The target is the plasmid stabilization protein ParE from an unclassified Caulobacter.

Target sequence: MDLTLQARDDIAELLDTSAERFGQISRRRYEALVARVLEDVRVDPRRPGSLARPELGPGTRTYHFRFSRDRGRTDSGAVKSPRHLLVYETPDEHAVLVLRVLHDAMDIEQHVGADSQ

Starting antibody Fv, numbered sequentially along each chain: VH: QVQLVQSGAEVKKPGASVKVSCKASGYTFTDYYLNWMRQAPGQGLEWMGWIDPDDGTTTYADKFQGRVTFTLDTSISTAYMELSRLRSDDTAVYYCARGLDDDFLHFGVFEIWGQGTLVTVSS VL: DVVMTQSPLSLPVTLGQPASISCRSSQSLRLYKDLDQLHWYLQKPGQSPQLLIYLVSNRASGVPDRFSGSGSGTDFTLKISRVEAEDVGVYYCMQAVQEPLTFGQGTKLEIK

Structure prediction before any mutation:
């Protein structure tokens, strides 16, 4: 599993913003959730909750963080209502390229598309 | 049915304290942030702060820092706002409100509001 | 603090006609990605405020599609395509980009 530069920047922004808004406990909850989401998709790129999204590009899928919520707990709790999703490519069952980590209120197509290399 | 039901109207003298309750029902109390607002008669809305019922974390608007305290009784799904050293310009309707969810981008998205509690401060 | 300025403050409207309310902020409301932290509330006479629109353009549950929001940065607009009698009340915009959260002065919509 590889992450684009944009995907790494998306994760950093997610974590930094959660810390700024709700403090370090919230940041740790999001860190655990992101780690669990990445692992769940790495192990099974077509797992329940993964949707084919051909309008975002060939072989493109999305996976909403809510499907990993319960497994992403910390000692200090979990993100209760995750609103983020992973945008990734899976050219075959052994290859996952994470393109973006986006909020479900965003226009996903504007942030993915032909120039997401 | 999701509801926030607040305690009844109160009349206080300057220098006193008031404690307004906000009882939640129809949802898991610890899953959502609670916010407190007030509205002076004929005026707009003013945010006072928020509390996370899951861990008790609070933030107070600077204007109220040192005079306001948010507390919880999670066993009865109830939040409290206590305002001390009351002045006549604290006369307002006080509201509790629940966020849409615990997402940080929905922080100011108040989906469910209590009915309001009128606090009158007069000599 | 972020200052939220609404225009107009009083809005008499004929039933069935469109209405538009402007909201301007003293600084950008962009916090995370391209998501502006601007929300709209309606307070009907004698009631608590109710959520109408969040994150500029998302209608809250149960809000009719005649309500729409738009804008970015510092300039935002709430539109009602056809005003109905139940739309009477005071409309507030509110920013959540930084604490303290601040509301506009309110726009009182009335049927003339």
């Amino acid at each position: 599993m590889d992450l684009t530069l944009q995907a790494r920047d998306d994760i950093a922004e997610l974590l930094d913003t959660s810390a700024e808004r709700f403090g370090q406990i919230s940041r740790r909850r999001y860190e655990a959730l992101v780690a669990r989401v990445l692992e769940d998709v790495r192990v099974d790129p077509r797992r329940p909750g993964s949707l084919a999204r051909p309008e975002l590009g060939p072989g493109t899928r999305t996976y909403h963080f809510r499907f990993s919520r319960d497994r992403g707990r910390t000692d200090s709790g979990a993100v209760k209502s995750p609103r983020h999703l992973l945008v990734y490519e899976t050219p075959d069952e052994h290859a996952v390229l994470v393109l973006r980590v986006l909020h479900d209120a965003m226009d996903i197509e504007q942030h993915v598309g032909a120039d997401s290399q | 049915q999701v509801q926030l039901v607040q305690s009844g109207a109160e009349v206080k003298k300057p220098g006193a304290s008031v404690k307004v309750s906000c009882k939640a029902s129809g949802y898991t109390f610890t899953d959502y942030y609670l916010n407190w607002m007030r509205q002076a008669p004929g005026q707009g809305l003013e945010w006072m702060g928020w509390i996370d019922p899951d861990d008790g974390t609070t933030t107070y608007a600077d204007k109220f820092q040192g005079r306001v305290t948010f507390t919880l009784d999670t066993s009865i799904s109830t939040a409290y706002m206590e305002l001390s050293r009351l002045r006549s310009d604290d006369t307002a309707v006080y509201y509790c409100a629940r966020g849409l969810d615990d997402d940080f981008l929905h922080f100011g998205v108040f989906e469910i509001w209590g009915q309001g509690t009128l606090v009158t401060v007069s000599s | 603090d972020v200052v939220m300025t609404q225009s107009p403050l009083s809005l008499p409207v004929t039933l069935g006609q469109p209405a538009s309310i402007s909201c301007r902020s003293s600084q950008s409301l962009r916090l995370y990605k391209d998501l502006d932290q601007l929300h709209w509330y309606l307070q009907k006479p004698g009631q608590s405020p109710q959520l109408l629109i969040y994150l500029v353009s998302n209608r809250a549950s149960g809000v009719p599609d005649r309500f729409s929001g738009s804008g970015s940065g510092t300039d935002f607009t709430l539109k009602i395509s056809r005003v109905e009698a139940e739309d009477v009340g005071v409309y507030y915009c509110m920013q959540a980009v930084q604490e303290p959260l601040t509301f506009g002065q309110g726009t009182k919509l009335e049927i003339k």

All structures and effects on binding described here come from computational prediction, not from laboratory measurement.

VH D31W + VL V97D leaves predicted affinity about the same, so the starting design remains the incumbent. VH D31 rests against target K80, which tryptophan only grazes. VL position 97 keeps its hydrogen bond to target R21, probably because that bond uses the backbone and can survive a change of side chain.

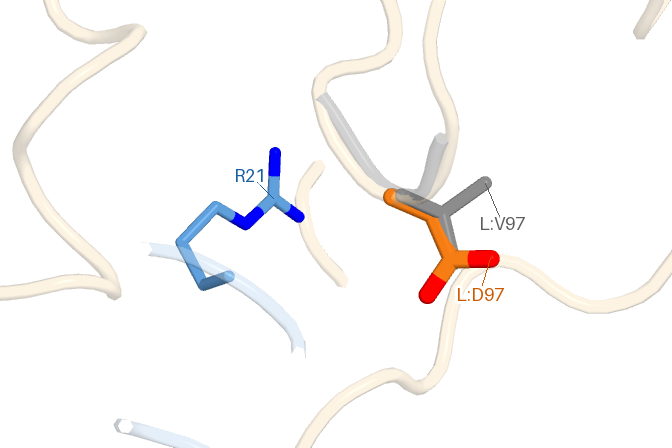
VL V97D beside target R21, with the old side chain gray, the new one orange and the target's residues blue. Throughout, dashed lines are the polar contacts of just the one model drawn; only those that persist from model to model count as bonds in the text.

VH D102Q + VL K33S is expected to reduce affinity and is dropped. In the incumbent, VH D102 hydrogen-bonds to the backbone of target K80 and S81, while VL K33 forms salt bridges with target D10 and E13. Serine cannot supply that positive charge, a plausible cost, but the variant has no reliable pose to confirm it.

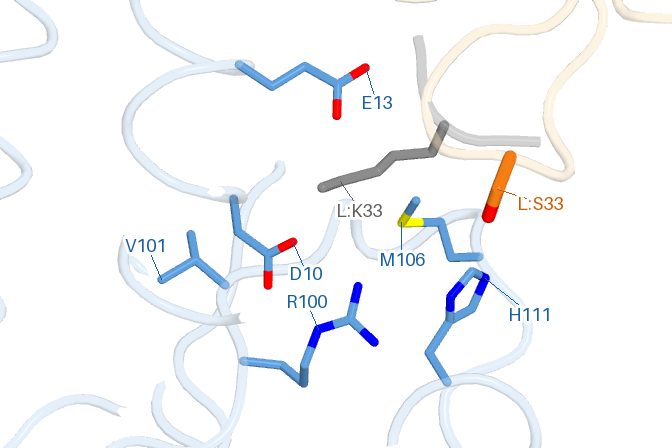
VL K33S among target D10, E13, R100 and M106.

With VH Y33F + VL L35F, the modelled interface improves, and this variant becomes the incumbent. VH position 33 sheds its hydroxyl and still lies against target F22. VL F35 keeps the leucine's contacts with target A105 and M106, though not H103, and VH D52 gains a salt bridge to target K80. Phenylalanine may suit both nonpolar patches, but neither replacement can be credited alone.

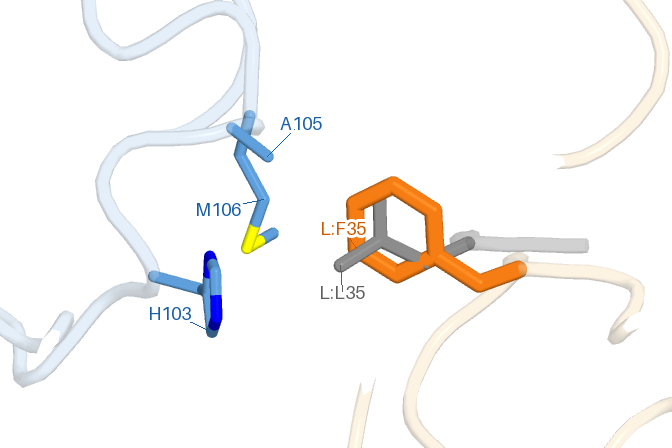
VL L35F beside target H103, A105 and M106.

VH W50V + VH F104W is expected to reduce affinity sharply and is rejected. VH F104 normally nestles among target L14, T17, S18, R21, F22, Y30 and H84, with VH W50 also touching target F22. The variant cannot be placed with confidence. Tryptophan may be too bulky for the pocket, and valine too short to reach the target.

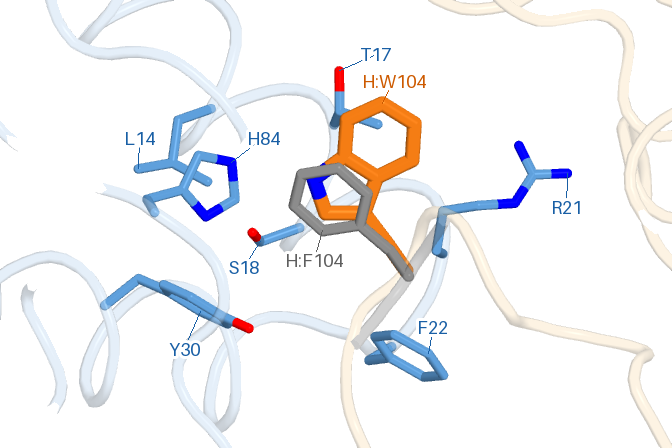
VH F104W amid target L14, T17, R21, F22, Y30 and H84.

Under VH D101S + VH F104Y, the modelled interface deteriorates, and the incumbent stays. Serine touches target K80 but gives up the aspartate's salt bridge to target R83 and hydrogen bond to S81. Tyrosine gains a hydrogen bond to target H84 while losing L14, S18 and Y30. The new bond apparently does not repay the combined losses.

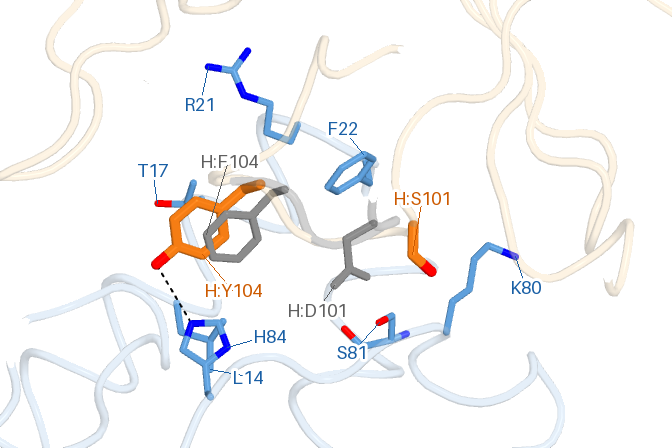
VH F104Y and VH D101S with target T17, F22, K80, S81 and H84.

VH D101A + VH L105F is expected to reduce affinity greatly and is set aside. Alanine removes the carboxylate that pairs with target R83, and phenylalanine puts a larger, rigid group where leucine meets target H103. Lost charge pairing or crowding could be responsible, although no dependable pose emerges to distinguish them.

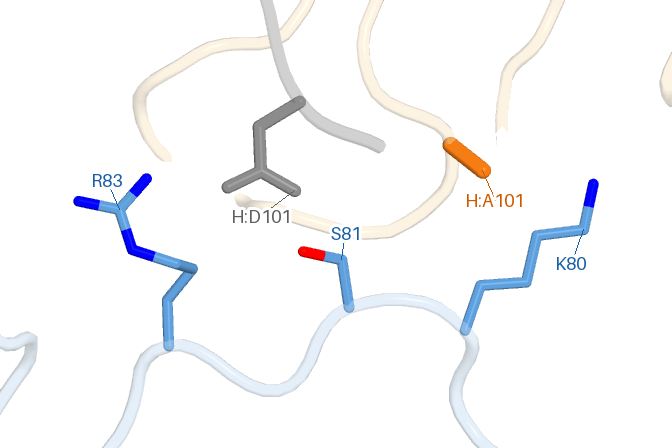
VH D101A, laid onto the incumbent's pose, near target K80, S81 and R83.

With VL Y32L + VL F35R, the modelled interface deteriorates severely, and neither replacement is kept. VL Y32 lies against target E13 and T17 and hydrogen-bonds to H84, a bond leucine's side chain cannot make. Arginine brings a charge to the position facing nonpolar target A105 and M106. Both are plausible mismatches, but the variant's placement is uncertain.

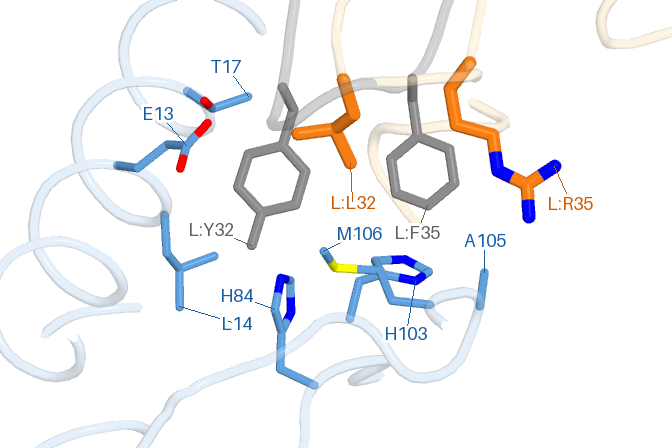
VL Y32L and VL F35R with target E13, T17, H84, A105 and M106.

VL L31S + VL V97W makes little difference to predicted affinity and is not adopted. Serine loses the leucine's contact with target T17, while tryptophan, like valine, only brushes target R21. Both positions seem peripheral, although new contacts elsewhere, including VL Y32 against target L14, may offset a loss.

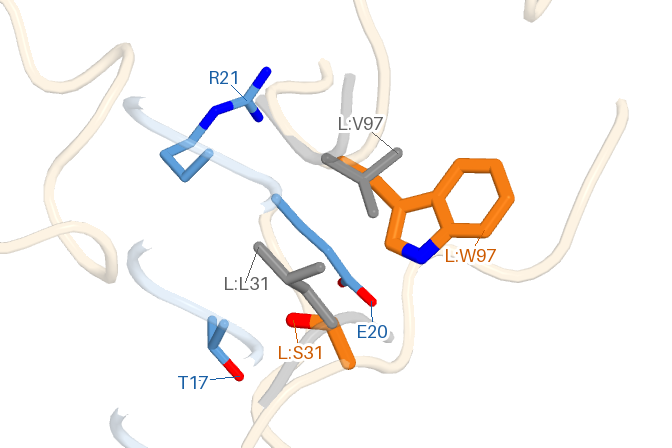
VL L31S and VL V97W near target T17, E20 and R21.

VH F33E + VH D102L leaves the modelled interface about as good as before, so the incumbent stands. Glutamate loses the ring's contact with target F22, while leucine lies against target K80 as aspartate did. This suggests that neither the ring at VH 33 nor the charge at VH 102 is essential, unless opposing effects cancel.

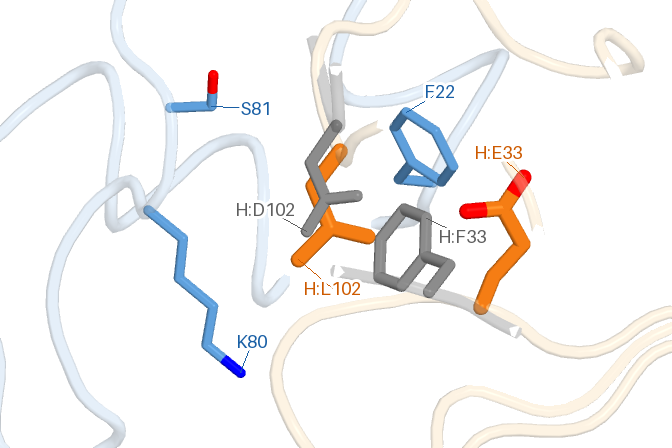
VH D102L and VH F33E with target F22, K80 and S81.

VH F104I + VL K33G is expected to reduce affinity steeply and is discarded. Of the pocket around the phenylalanine, isoleucine reaches only target T17 and F22. Glycine forfeits the salt bridges to target D10 and E13, and neighbouring VL L31 and Y32 lose target T17. Disturbing two anchoring sites together probably explains the size of the drop.

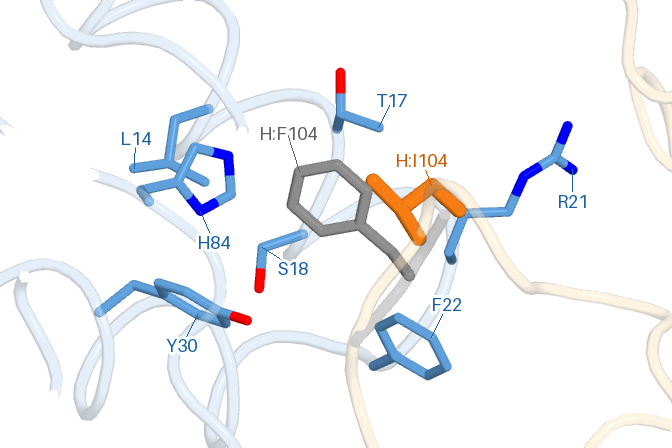
VH F104I amid target L14, T17, S18, F22 and Y30.

With VH F104K + VL Q37N, the modelled interface deteriorates, and the incumbent holds. Lysine touches target T17 and R21 and forms a salt bridge with E20, but abandons F22, Y30 and H84. Asparagine loses a marginal contact with target R21, and VL Y32 no longer bonds to target H84. A charged chain seems a poor substitute for a ring among aromatic neighbours.

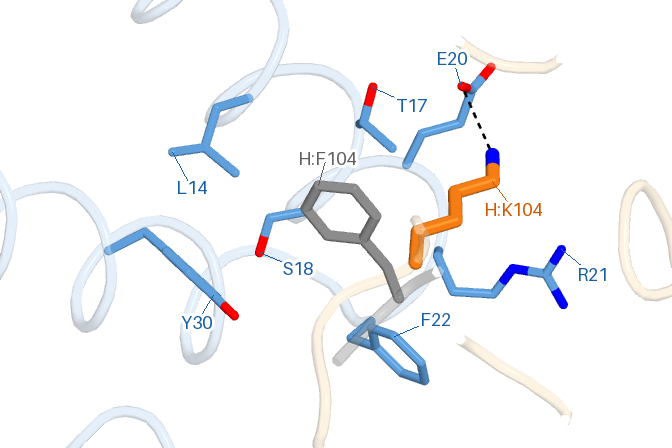
VH F104K with target T17, E20, R21, F22 and Y30.

VH D52W + VH L105H is expected to reduce affinity drastically and goes no further. Tryptophan cannot reproduce the salt bridge from VH D52 to target K80, and histidine places a polar ring where leucine meets target H103. With no trustworthy pose for the variant, either remains a possible cause.

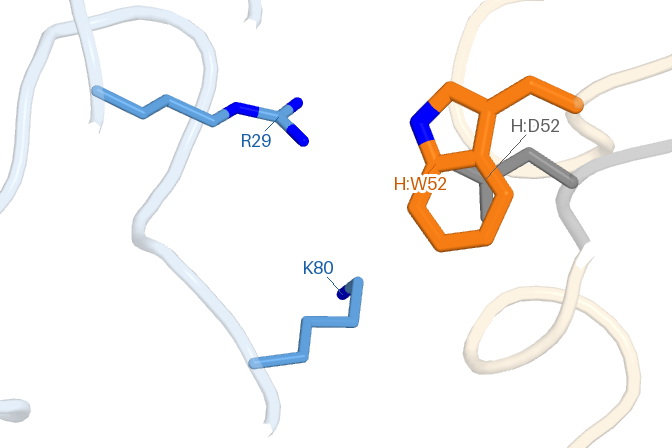
VH D52W near target R29 and K80.

For VH D52N + VL K33G, the modelled interface deteriorates greatly, and the incumbent is retained. Both replacements remove charges that pair with the target, the first with K80 and the second with D10 and E13. The variant's geometry is unresolved, but the result fits a need for complementary charges.

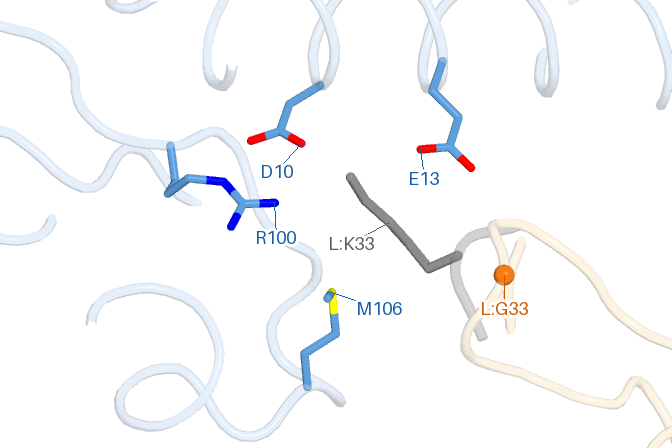
VL K33G, laid onto the incumbent's pose, near target D10, E13, R100 and M106.

VH F104I + VL F35L is expected to reduce affinity and is not kept. Isoleucine retains much of the pocket here but misses target L14 and R21, while leucine touches target M106 without A105. Aliphatic side chains may cover these surfaces less fully than rings, though their separate costs are unknown.

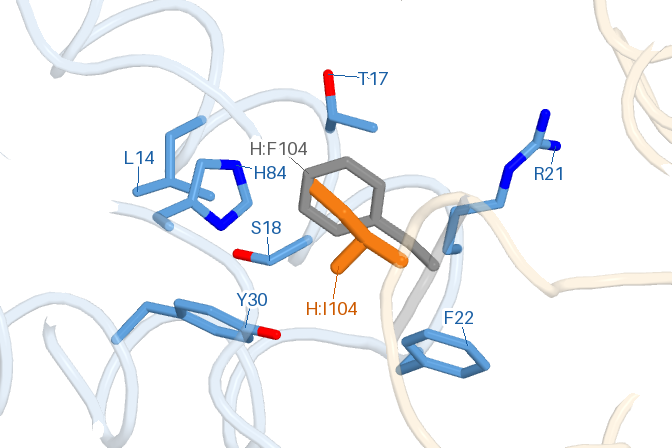
VH F104I among target L14, T17, R21, F22, Y30 and H84.

VH H106F + VL L101F is expected to enhance affinity and becomes the incumbent. Where histidine only skims target R83 and H103, VH F106 settles against both. VL F101 just reaches target R21, whereas leucine had no stable contact. Elsewhere, VL Y32 gains target H103 and VH W50 loses target F22. Closer packing at VH 106 is a plausible explanation, but the replacements are not tested separately.

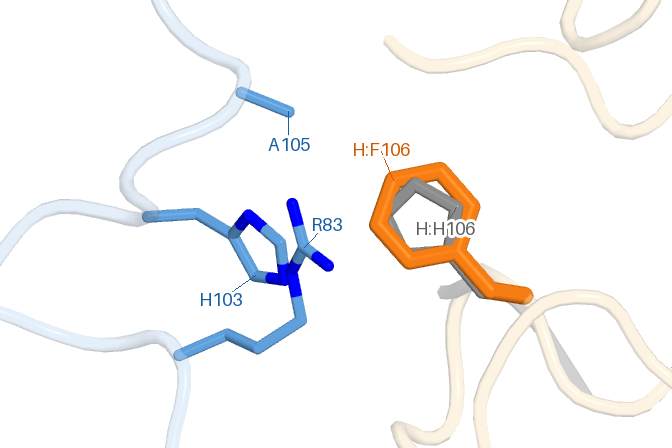
VH H106F beside target R83, H103 and A105.

With VH D102M + VH F107P, the modelled interface improves, and both replacements are carried forward. Methionine stays against target K80 without the salt bridge that aspartate makes in the incumbent, and proline keeps the contacts with target R21 and F22. VH W50 regains target F22, while VH F106 loses target H103. These contacts do not readily explain the gain; proline may favor a suitable loop shape.

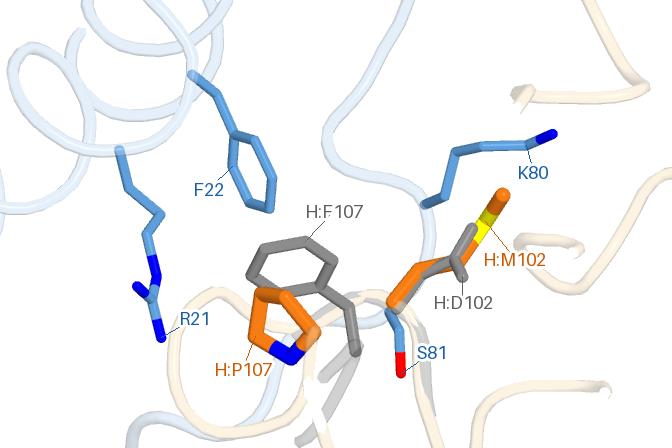
VH D102M and VH F107P with target R21, F22, K80 and S81.

VH F106L + VL F35L is expected to reduce affinity, so both phenylalanines stay. VH L106 scarcely reaches target R83, against which the ring had rested. VL L35 keeps target A105 and M106 and adds H103, which VL Y32 loses. Poorer packing against the arginine may contribute, but the change in VL cannot be excluded.

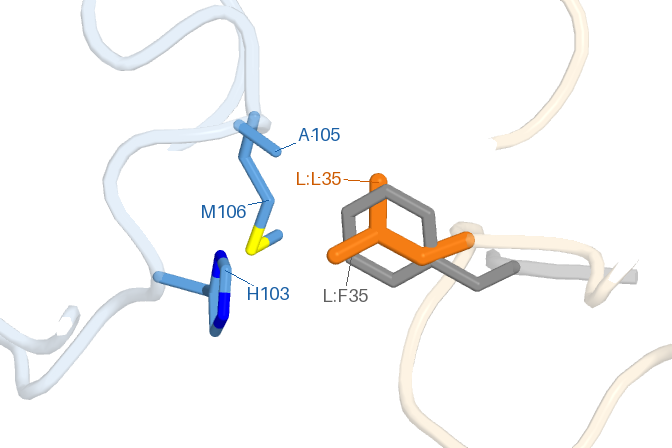
VL F35L beside target H103, A105 and M106.

The best design overall carries VH Y33F + D102M + H106F + F107P and VL L35F + L101F. Its interface is modelled with confidence and is far better than that of the start.

Final sequence: VH: QVQLVQSGAEVKKPGASVKVSCKASGYTFTDYFLNWMRQAPGQGLEWMGWIDPDDGTTTYADKFQGRVTFTLDTSISTAYMELSRLRSDDTAVYYCARGLDMDFLFPGVFEIWGQGTLVTVSS VL: DVVMTQSPLSLPVTLGQPASISCRSSQSLRLYKDFDQLHWYLQKPGQSPQLLIYLVSNRASGVPDRFSGSGSGTDFTLKISRVEAEDVGVYYCMQAVQEPFTFGQGTKLEIK

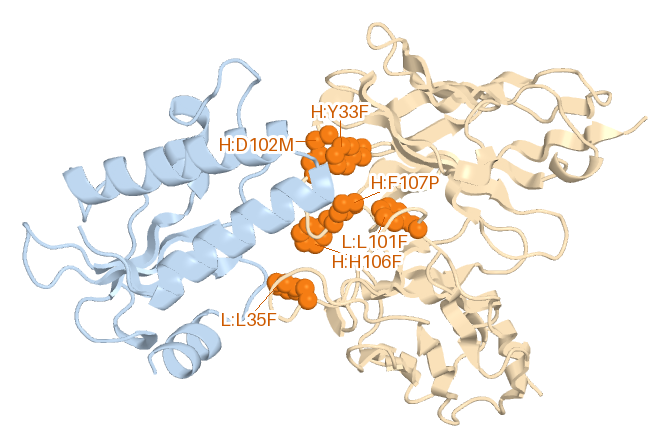
The final complex, with the target pale blue, the binder pale orange and side chains that differ from the start as orange spheres.

Against ParE, the predictions favor phenylalanine at VH 104, in the pocket formed by target T17, S18, R21, F22, Y30 and H84. They also favor complementary charges, with VL K33 facing target D10 and E13 and VH D101 facing target R83. Around these, the preferred side chains are aromatic: VL Y32 bonding to target H84, VL F35 on target A105 and M106, and VH F106 on target R83. Leucine appears to suit VH 105, beside target H103, and methionine at VH 102 is favored together with proline at VH 107. VH 31, VH 33, VL 31 and VL 97 seem more tolerant.

The predictions argue against making VH 104 larger, polar or aliphatic, removing the charge at VL 33, VH 52 or VH 101, and placing a charge at VL 35. Because every variant pairs two replacements, each of these single-position preferences remains an inference.